# Redesigning a minibinder against RuvA

The target is the Holliday junction branch migration complex subunit RuvA, from Acidobacteriota.

Target sequence: MIGRLSGRIAELGPGEVVVDAGGVGYEIRVPVSAHAWLAGRPEATLYVHTHVREDQIALFGFPTRSERDTFRSLIAVSGVGPRTALALLSGLTPLDLAAAIEGEQWRRLAAVPGIGRRTAERLIVELKGKLGAGTGASGGVREDAVSALVNLGYSVKDAEAAVAEVLRTDGELGLDQLLPRVLKLLVR

Starting binder: SLKEFLEELARSDDPVVRSLLRYASYDFIEMVRESEGESEEERRRRMEELERRFRAAYRAILA

The two are predicted to dock like this:
């Protein structure tokens, strides 16, 4: 269906954006946490999930592919709909969500509005061992992260060492998750 | 500078600030890719623009 959409930001509201692409205004629901990112730009590229029901078609959009793929995994869990999945991704990054699930931290999940203990425990049972499996680093991700750090002002040596350490500790990560983790390491 | 700003965001444990860091990092990576072949001065100007935009977003979060 629609998997990615690029266009001008025509309208922006809480948790919603209209992206104008080719003269068509697509109404897209987004995590509330993405609002600041969307507000600062004239145009955006969003990774989209097309959600089809008998009586509606809805678009859910994410700044990163990792978020969209996580959203798809979340809504596959019984009792977790798109609204609940957006709330989870507004409160937790995909990496934080995966960590909470692997660590069986149901209270951390239940802290998100609309998530009760029963739903949090179901998320853990159904997703443990499944998040992050399809997001391994492709060719160039390590190079791109090092290049970004060098452009930011870190030495090549420090950038390479920090990227290598994060990949060793956390496994292969998408670029949207790798750089924040490396920066967190570098500022310790 | 953009470096100093991203480092400031990285020190926070606030989930909203961590989400902003991830989005700012993603935009920065995209800028580096799009500016391939540009001069250092042009790239520096783009970095300053990103910093201004994300600092404004950060202040809005803190308000």
């Amino acid at each position: 269906m629609i998997g990615r959409l690029s266009g001008r930001i025509a309208e922006l509201g809480p948790g919603e954006v209209v992206v104008d692409a080719g003269g068509v205004g697509y109404e897209i629901r987004v995590p509330v946490s993405a609002h600041a990112w969307l507000a600062g730009r004239p145009e955006a590229t969003l990774y989209v999930h097309t959600h089809v029901r008998e009586d509606q078609i809805a678009l859910f959009g994410f700044p990163t592919r990792s978020e969209r793929d996580t959203f798809r995994s979340l809504i596959a869990v019984s009792g977790v709909g798109p609204r609940t999945a957006l709330a989870l991704l507004s409160g937790l990054t995909p990496l934080d969500l995966a960590a909470a699930i692997e660590g069986e931290q149901w209270r951390r999940l239940a802290a998100v509005p609309g998530i009760g203990r029963r739903t949090a425990e179901r998320l853990i049972v159904e997703l443990k061992g499944k998040l992050g499996a399809g997001t391994g680093a492709s060719g160039g991700v390590r190079e791109d992260a090092v290049s970004a750090l060098v452009n930011l002002g870190y030495s090549v040596k420090d950038a390479e060492a920090a990227v290598a350490e994060v990949l060793r500790t956390d496994g292969e990560l998408g670029l949207d998750q790798l750089l924040p983790r490396v920066l967190k390491l570098l500022v310790r | 500078s953009l470096k100093e700003f991203l480092e400031e965001l990285a020190r926070s444990d606030d989930p909203v600030v961590r989400s902003l860091l991830r989005y700012a990092s993603y935009d920065f990576i995209e800028m580096v890719r799009e500016s391939e072949g540009e001069s250092e001065e042009e790239r520096r100007r783009r970095m300053e623009e990103l910093e201004r935009r994300f600092r404004a977003a950060y202040r809005a979060i803190l308000a």

Every structure and every effect on binding here is a computer prediction, not a measurement.

## Round 1: K3V + I29L

In the K3V + I29L variant, predicted recognition of the target is far poorer than in the parent, the best design so far. The parent's K3 lies against RuvA's L152 and Y154, and its I29 against L175 and L179. Valine shortens the reach and leucine shifts a branch point, but with no reliable placement for the variant, neither can be singled out.

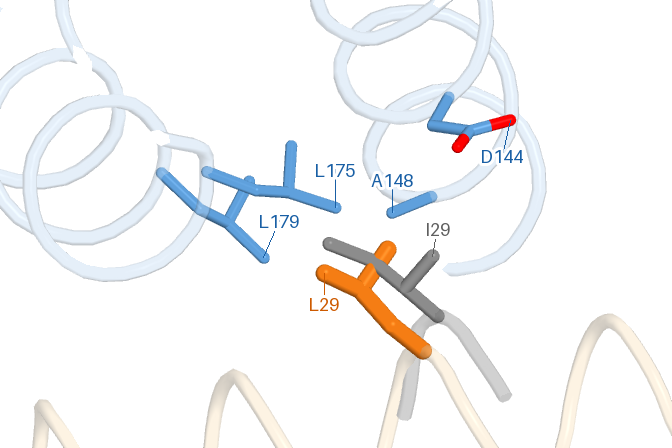
I29L near RuvA's L175 and L179, with the old side chain gray, the new one orange and target residues blue. The close-ups each come from a single predicted structure, whose polar contacts are dashed; the text follows the consensus of the predictions, so the two can differ.

## Round 2: S25Y + Y26L

For S25Y + Y26L, the computed call on binding is strongly unfavorable. In the parent's second helix, S25 sits against RuvA's L179 and P180, while Y26 touches T64 and D176. Tyrosine may be too bulky for the serine's space, though the complex is too uncertain to show it.

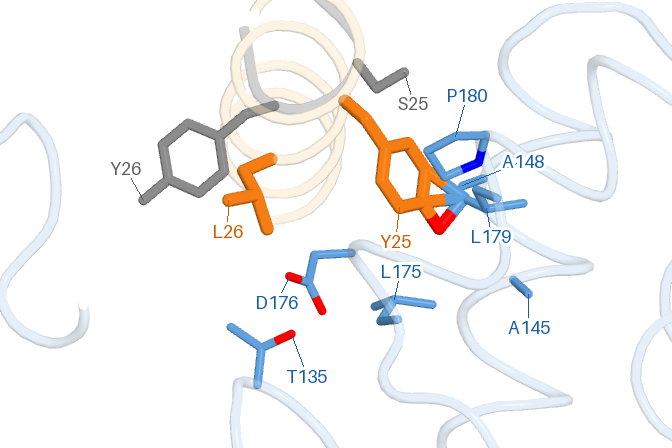
S25Y and Y26L with RuvA's D176, L179 and P180.

## Round 3: A10L + R18A + D27I

The A10L + R18A + D27I variant is predicted to lose a great deal of affinity. The parent's A10 rests on RuvA's L183, D27 grazes W37, and R18 has no stable partner. Leucine could crowd the close fit at position 10, but no trustworthy binding arrangement emerges to check this.

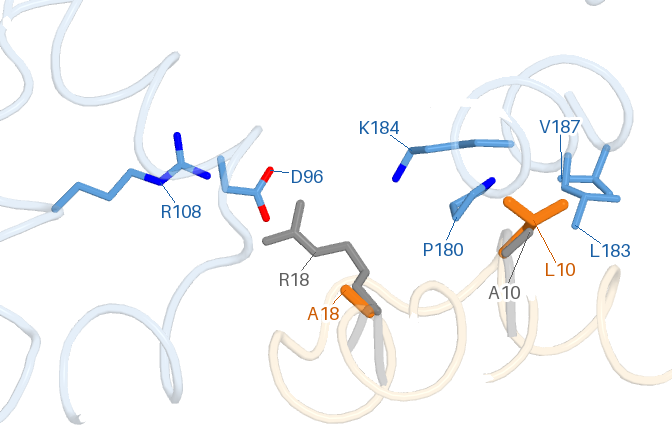
A10L and R18A near RuvA's D96, L183 and K184, with the variant overlaid on the parent's pose.

## Round 4: R22I + F28Y + F54T

The R22I + F28Y + F54T variant may well bind less tightly than the parent, the prediction suggests. Binder position 22 trades a salt bridge with RuvA's D176 for packing against T93 and P180. Y28 adds hydrogen bonding to the target backbone at A148 and L152, and T54 still touches W37. The lost bridge could be the cost, but the changes are not separated.

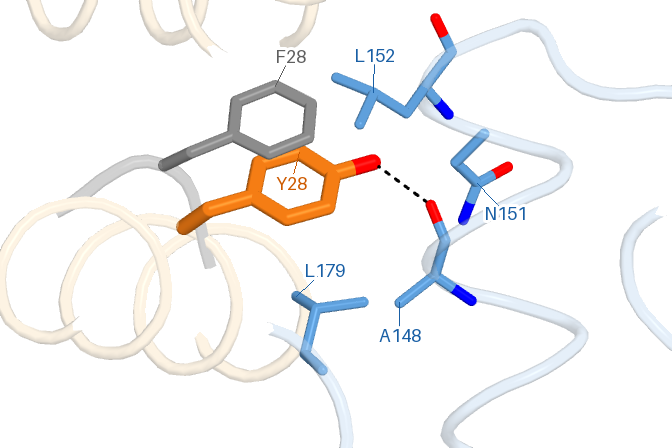
F28Y beside RuvA's A148, N151 and L152.

## Round 5: D13Y + D27V

With D13Y + D27V, modelled recognition is poorer. The binder's loop residue D13 forms a salt bridge with RuvA's K184, which tyrosine only brushes. V27 settles against the target's T64 instead of skimming W37. Both changes remove a carboxylate, and the new nonpolar contact apparently does not compensate. The starting design remains the parent.

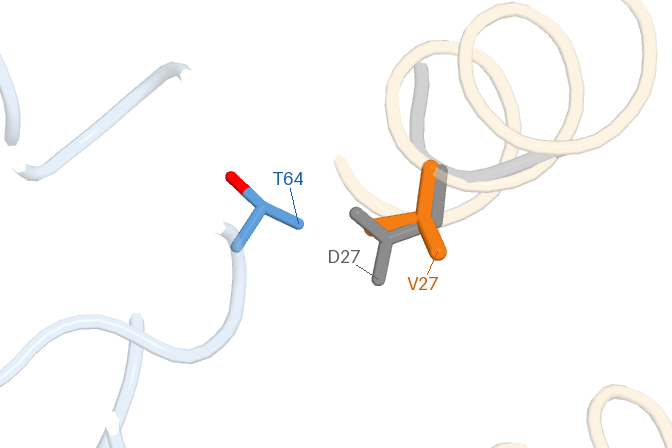
D27V and RuvA's T64, with the parent binder overlaid on the variant's pose.

## Round 6: S19H + R22Y

The predicted effect of S19H + R22Y on binding is favorable. The binder's S19 has no lasting contact, whereas histidine reaches RuvA's S33, L92 and T93 and hydrogen bonds to S33 and the L89 backbone. Y22 gives up the D176 salt bridge, but lies against the target's T64, E67, T93 and P94 and hydrogen bonds to T64.

Rings with polar edges plausibly suit this mixed surface, since they can pack and hydrogen bond at once. The pair is carried forward as the new parent.

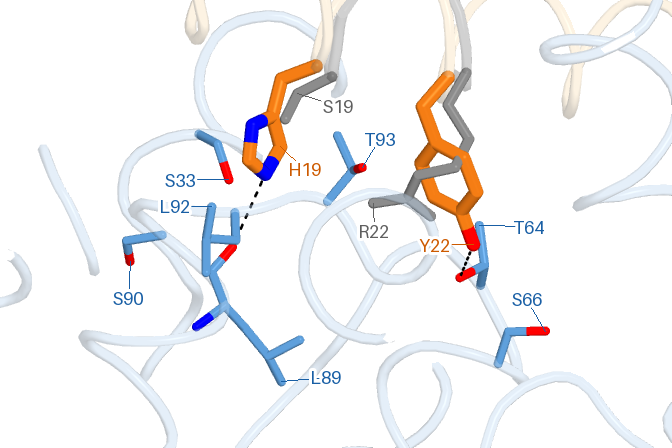
S19H and R22Y among RuvA's S33, T64, L89, L92 and T93.

## Round 7: A10S + R33Q + R53Q

The A10S + R33Q + R53Q variant loses affinity in the prediction. The parent's A10 now nestles against RuvA's L183, K184 and V187, with a backbone hydrogen bond to K184. Serine loses touch with K184, and its hydroxyl may suit this largely greasy spot poorly. Binder position 33 stays marginal, and Q53 removes a positive charge near the target's R41 without rescuing the variant.

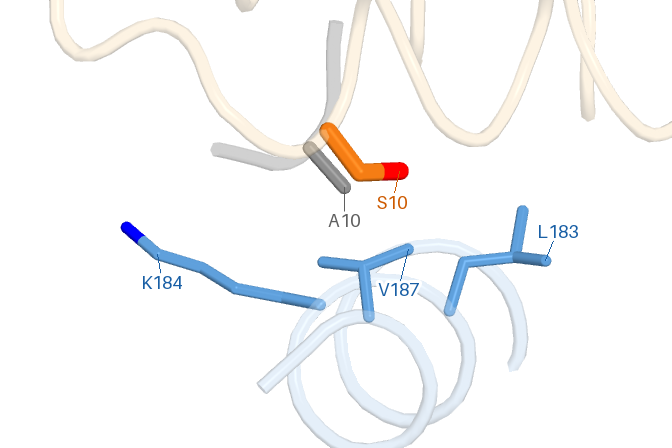
A10S against RuvA's L183, K184 and V187.

## Round 8: R18N + Y26H + M47K

As a set, R18N + Y26H + M47K may well tighten binding, according to the prediction. The parent's R18 pairs with RuvA's D96 but also sits near the positive R108 and K184. Neutral asparagine gives up the bridge and the likely repulsion together. H26 keeps the contact with the target's T64, while K47 swaps packing on L152 for a hydrogen bond to the N151 backbone. This variant becomes the parent.

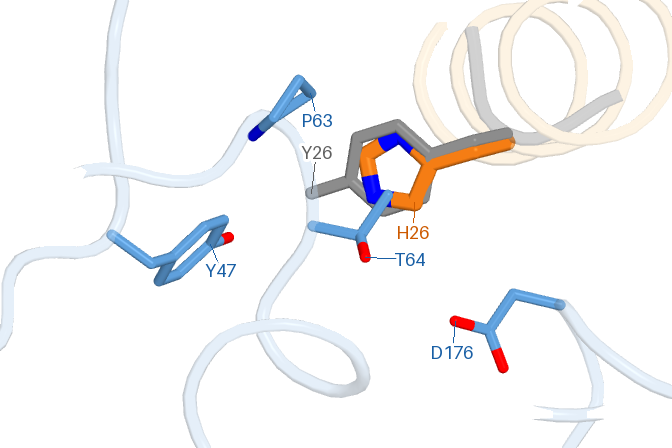
Y26H near RuvA's Y47, P63, T64 and D176.

## Round 9: K3R + F5V + F28Y

In the K3R + F5V + F28Y variant, computed recognition is better. R3 keeps the packing on RuvA's L152 and Y154 and adds a hydrogen bond to the G153 backbone. Y28 stays against A148 and L152, hydrogen bonding to the A148 backbone. Binder position 5 has no regular target contact either way.

F28Y also appears in round 4's setback, so its value may depend on the accompanying changes. All three changes pass into the new parent.

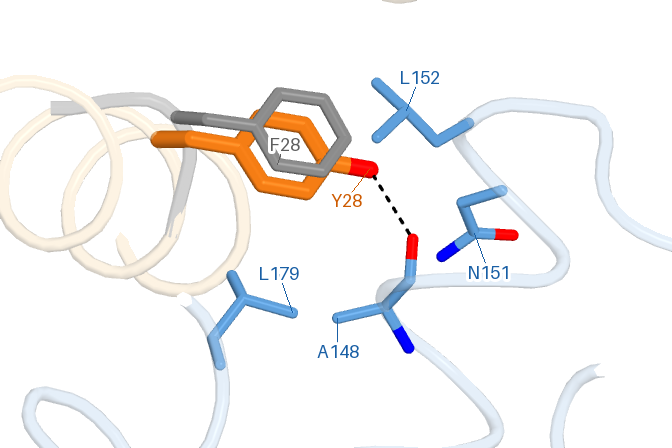
F28Y with RuvA's A148, N151, L152 and L179.

## Round 10: N18R + Y22P + R44Q

For N18R + Y22P + R44Q, the modelled verdict on binding is strongly unfavorable. Proline loses Y22's broad contact and its hydrogen bond to RuvA's T64, only skimming T64 and P180. It also lacks the backbone NH that a helix normally uses, making it the likeliest culprit. R18 exchanges the parent's N18 hydrogen bond to the target's K184 for the D96 salt bridge. Binder position 44 stays off the interface.

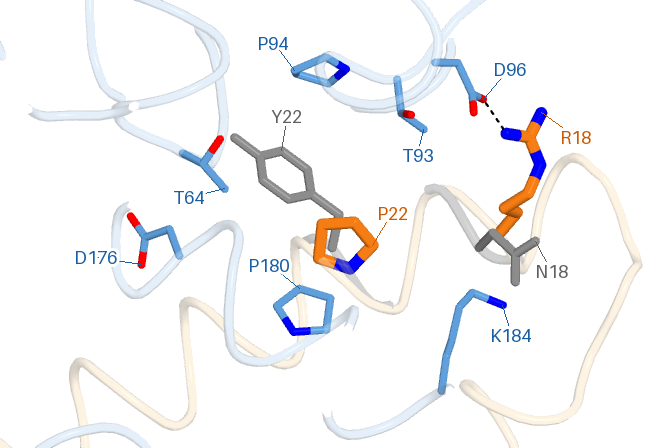
Y22P and N18R near RuvA's T64, T93, P94, D96 and K184.

## Round 11: N18R + L21F + F54T

The N18R + L21F + F54T variant is expected to lose affinity. R18 again bridges to RuvA's D96, but loses the K184 hydrogen bond and brings positive charge near R108 and K184. F21 adds the target's L183 to leucine's contacts with P180 and K184, and position 54 makes no sustained contact. The decline fits a preference for a neutral residue at binder position 18, although the larger F21 could also interfere.

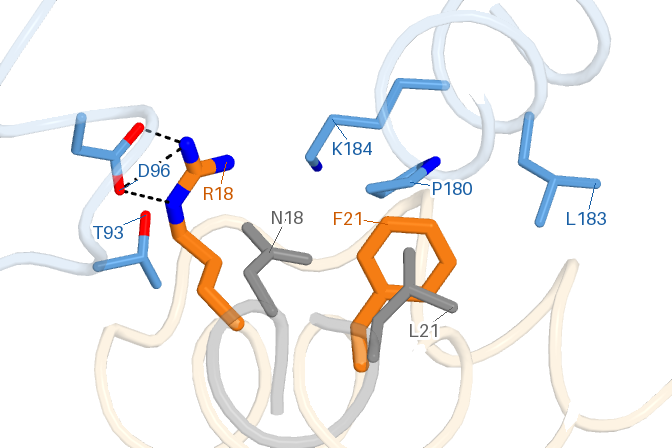
L21F and N18R beside RuvA's D96, P180, L183 and K184.

## Round 12: R3K + K47M

The R3K + K47M variant may well bind about as tightly as the parent, by prediction. These reversions give up hydrogen bonds to RuvA's backbone at G153 and N151, but K3 still lies along L152, G153 and Y154, and M47 returns to L152. Packing seems able to stand in for those bonds. The parent is retained.

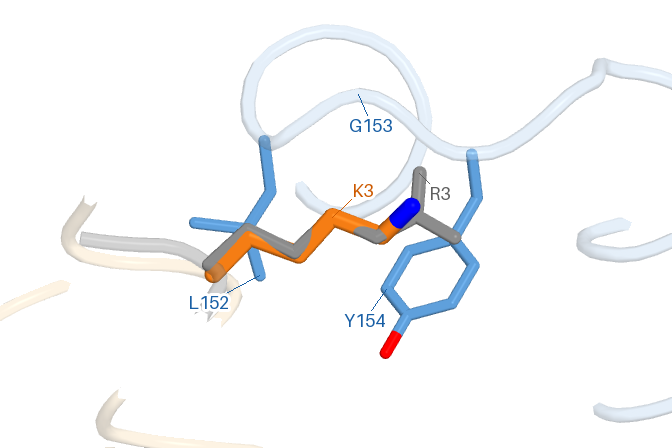
R3K alongside RuvA's L152, G153 and Y154.

## Round 13: H26Y + A60L

With H26Y + A60L, predicted recognition is essentially intact. Y26 keeps the contact with RuvA's T64, reaches D176, and hydrogen bonds to Y47 and the R65 backbone. L60 touches the target's A36, as alanine does. The contacts do not explain why these additions bring no gain, and neither change is kept.

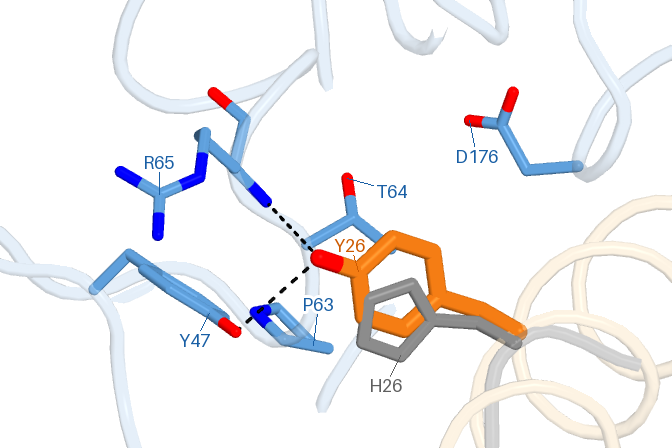
H26Y among RuvA's Y47, T64, R65 and D176.

## Round 14: R3A + L20Q + D27S

The computed call on R3A + L20Q + D27S is unfavorable for binding. A3 still touches RuvA's L152 but no longer reaches G153 or Y154. Q20 leaves the target's W37 to hydrogen bond with the S33 backbone. The parent's D27 now packs and hydrogen bonds with W37 and forms a salt bridge with R41, whereas serine barely reaches W37. Any of these losses could account for the drop.

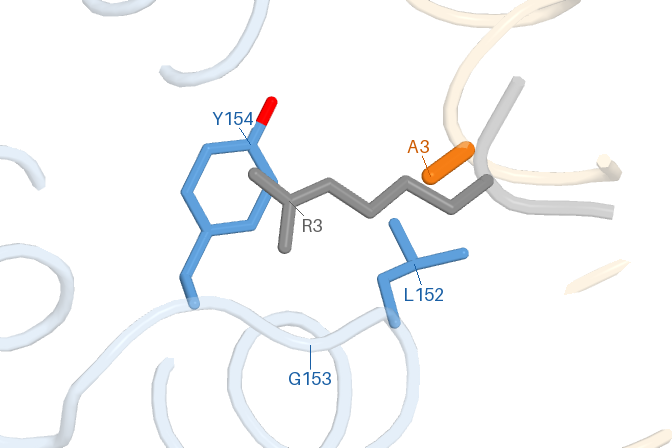
R3A near RuvA's L152, G153 and Y154.

## Round 15: E7K + L21K + Y23R

The E7K + L21K + Y23R variant is predicted to lose affinity sharply. The parent's E7 hydrogen bonds to RuvA's Y154, and L21 rests on P180 and K184. Y23 spreads across the target's S33, A34, W37, P63, T64 and E67, hydrogen bonding to S33 and E67. Positive side chains could disrupt all these fits, especially beside K184, but the variant finds no dependable pose.

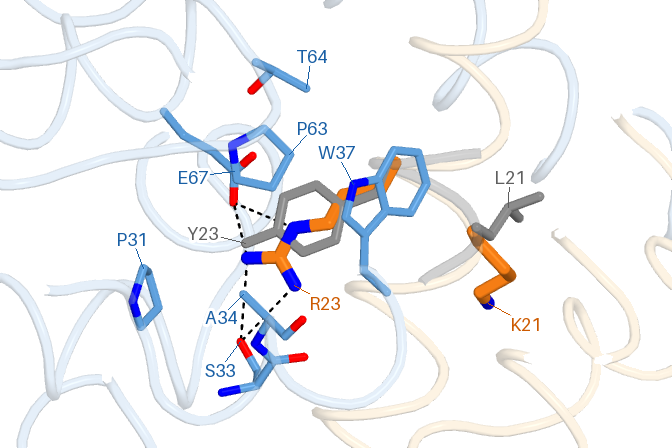
Y23R and L21K, with RuvA's S33, W37, P63, T64 and E67 drawn.

## The resulting design

The best design overall comes from round 9 and carries K3R + F5V + R18N + S19H + R22Y + Y26H + F28Y + M47K. Its predicted binding is far better than the starting binder's, and its interface is modelled with confidence.

Final binder: SLREVLEELARSDDPVVNHLLYYASHDYIEMVRESEGESEEERRRRKEELERRFRAAYRAILA

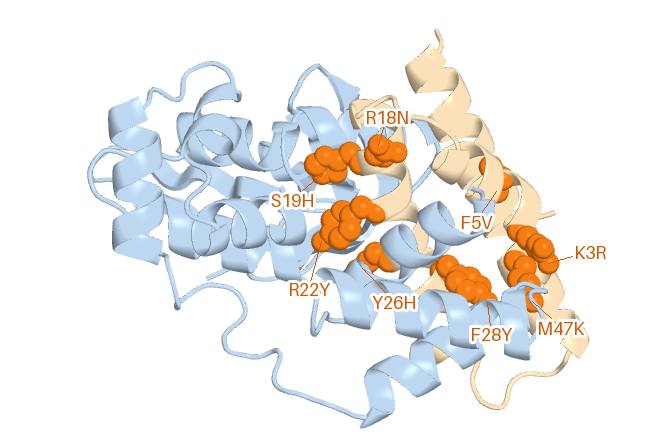
The final complex, with RuvA pale blue, the binder pale orange and side chains that differ from the start as orange spheres.

## What RuvA wants from a binder

Every round combines changes, so these preferences are inferences. The predictions favor a second helix rich in rings with polar edges. Binder H19, Y22 and Y23 cover the target surface around S33, T64, E67 and T93, and either histidine or tyrosine serves at position 26. Nearby, L20 and an acidic D27 suit RuvA's W37, with D27 also pairing with R41.

Against the target's stretch from L175 to V187, the predictions favor small residues at binder positions 10 and 25, aliphatic L21 and I29, and a neutral hydrogen bonder such as N18. Around RuvA's A148 to Y154, they favor an aromatic at binder position 28, a long lysine or arginine at 3, and glutamate at 7. Position 47 accepts lysine or methionine.

The predictions argue against bulk at binder positions 10 and 25, proline at 22, short side chains at 3, and replacing D27 or Y23. They also disfavor positive charge facing RuvA's R108 and K184, even when it offers a salt bridge to D96.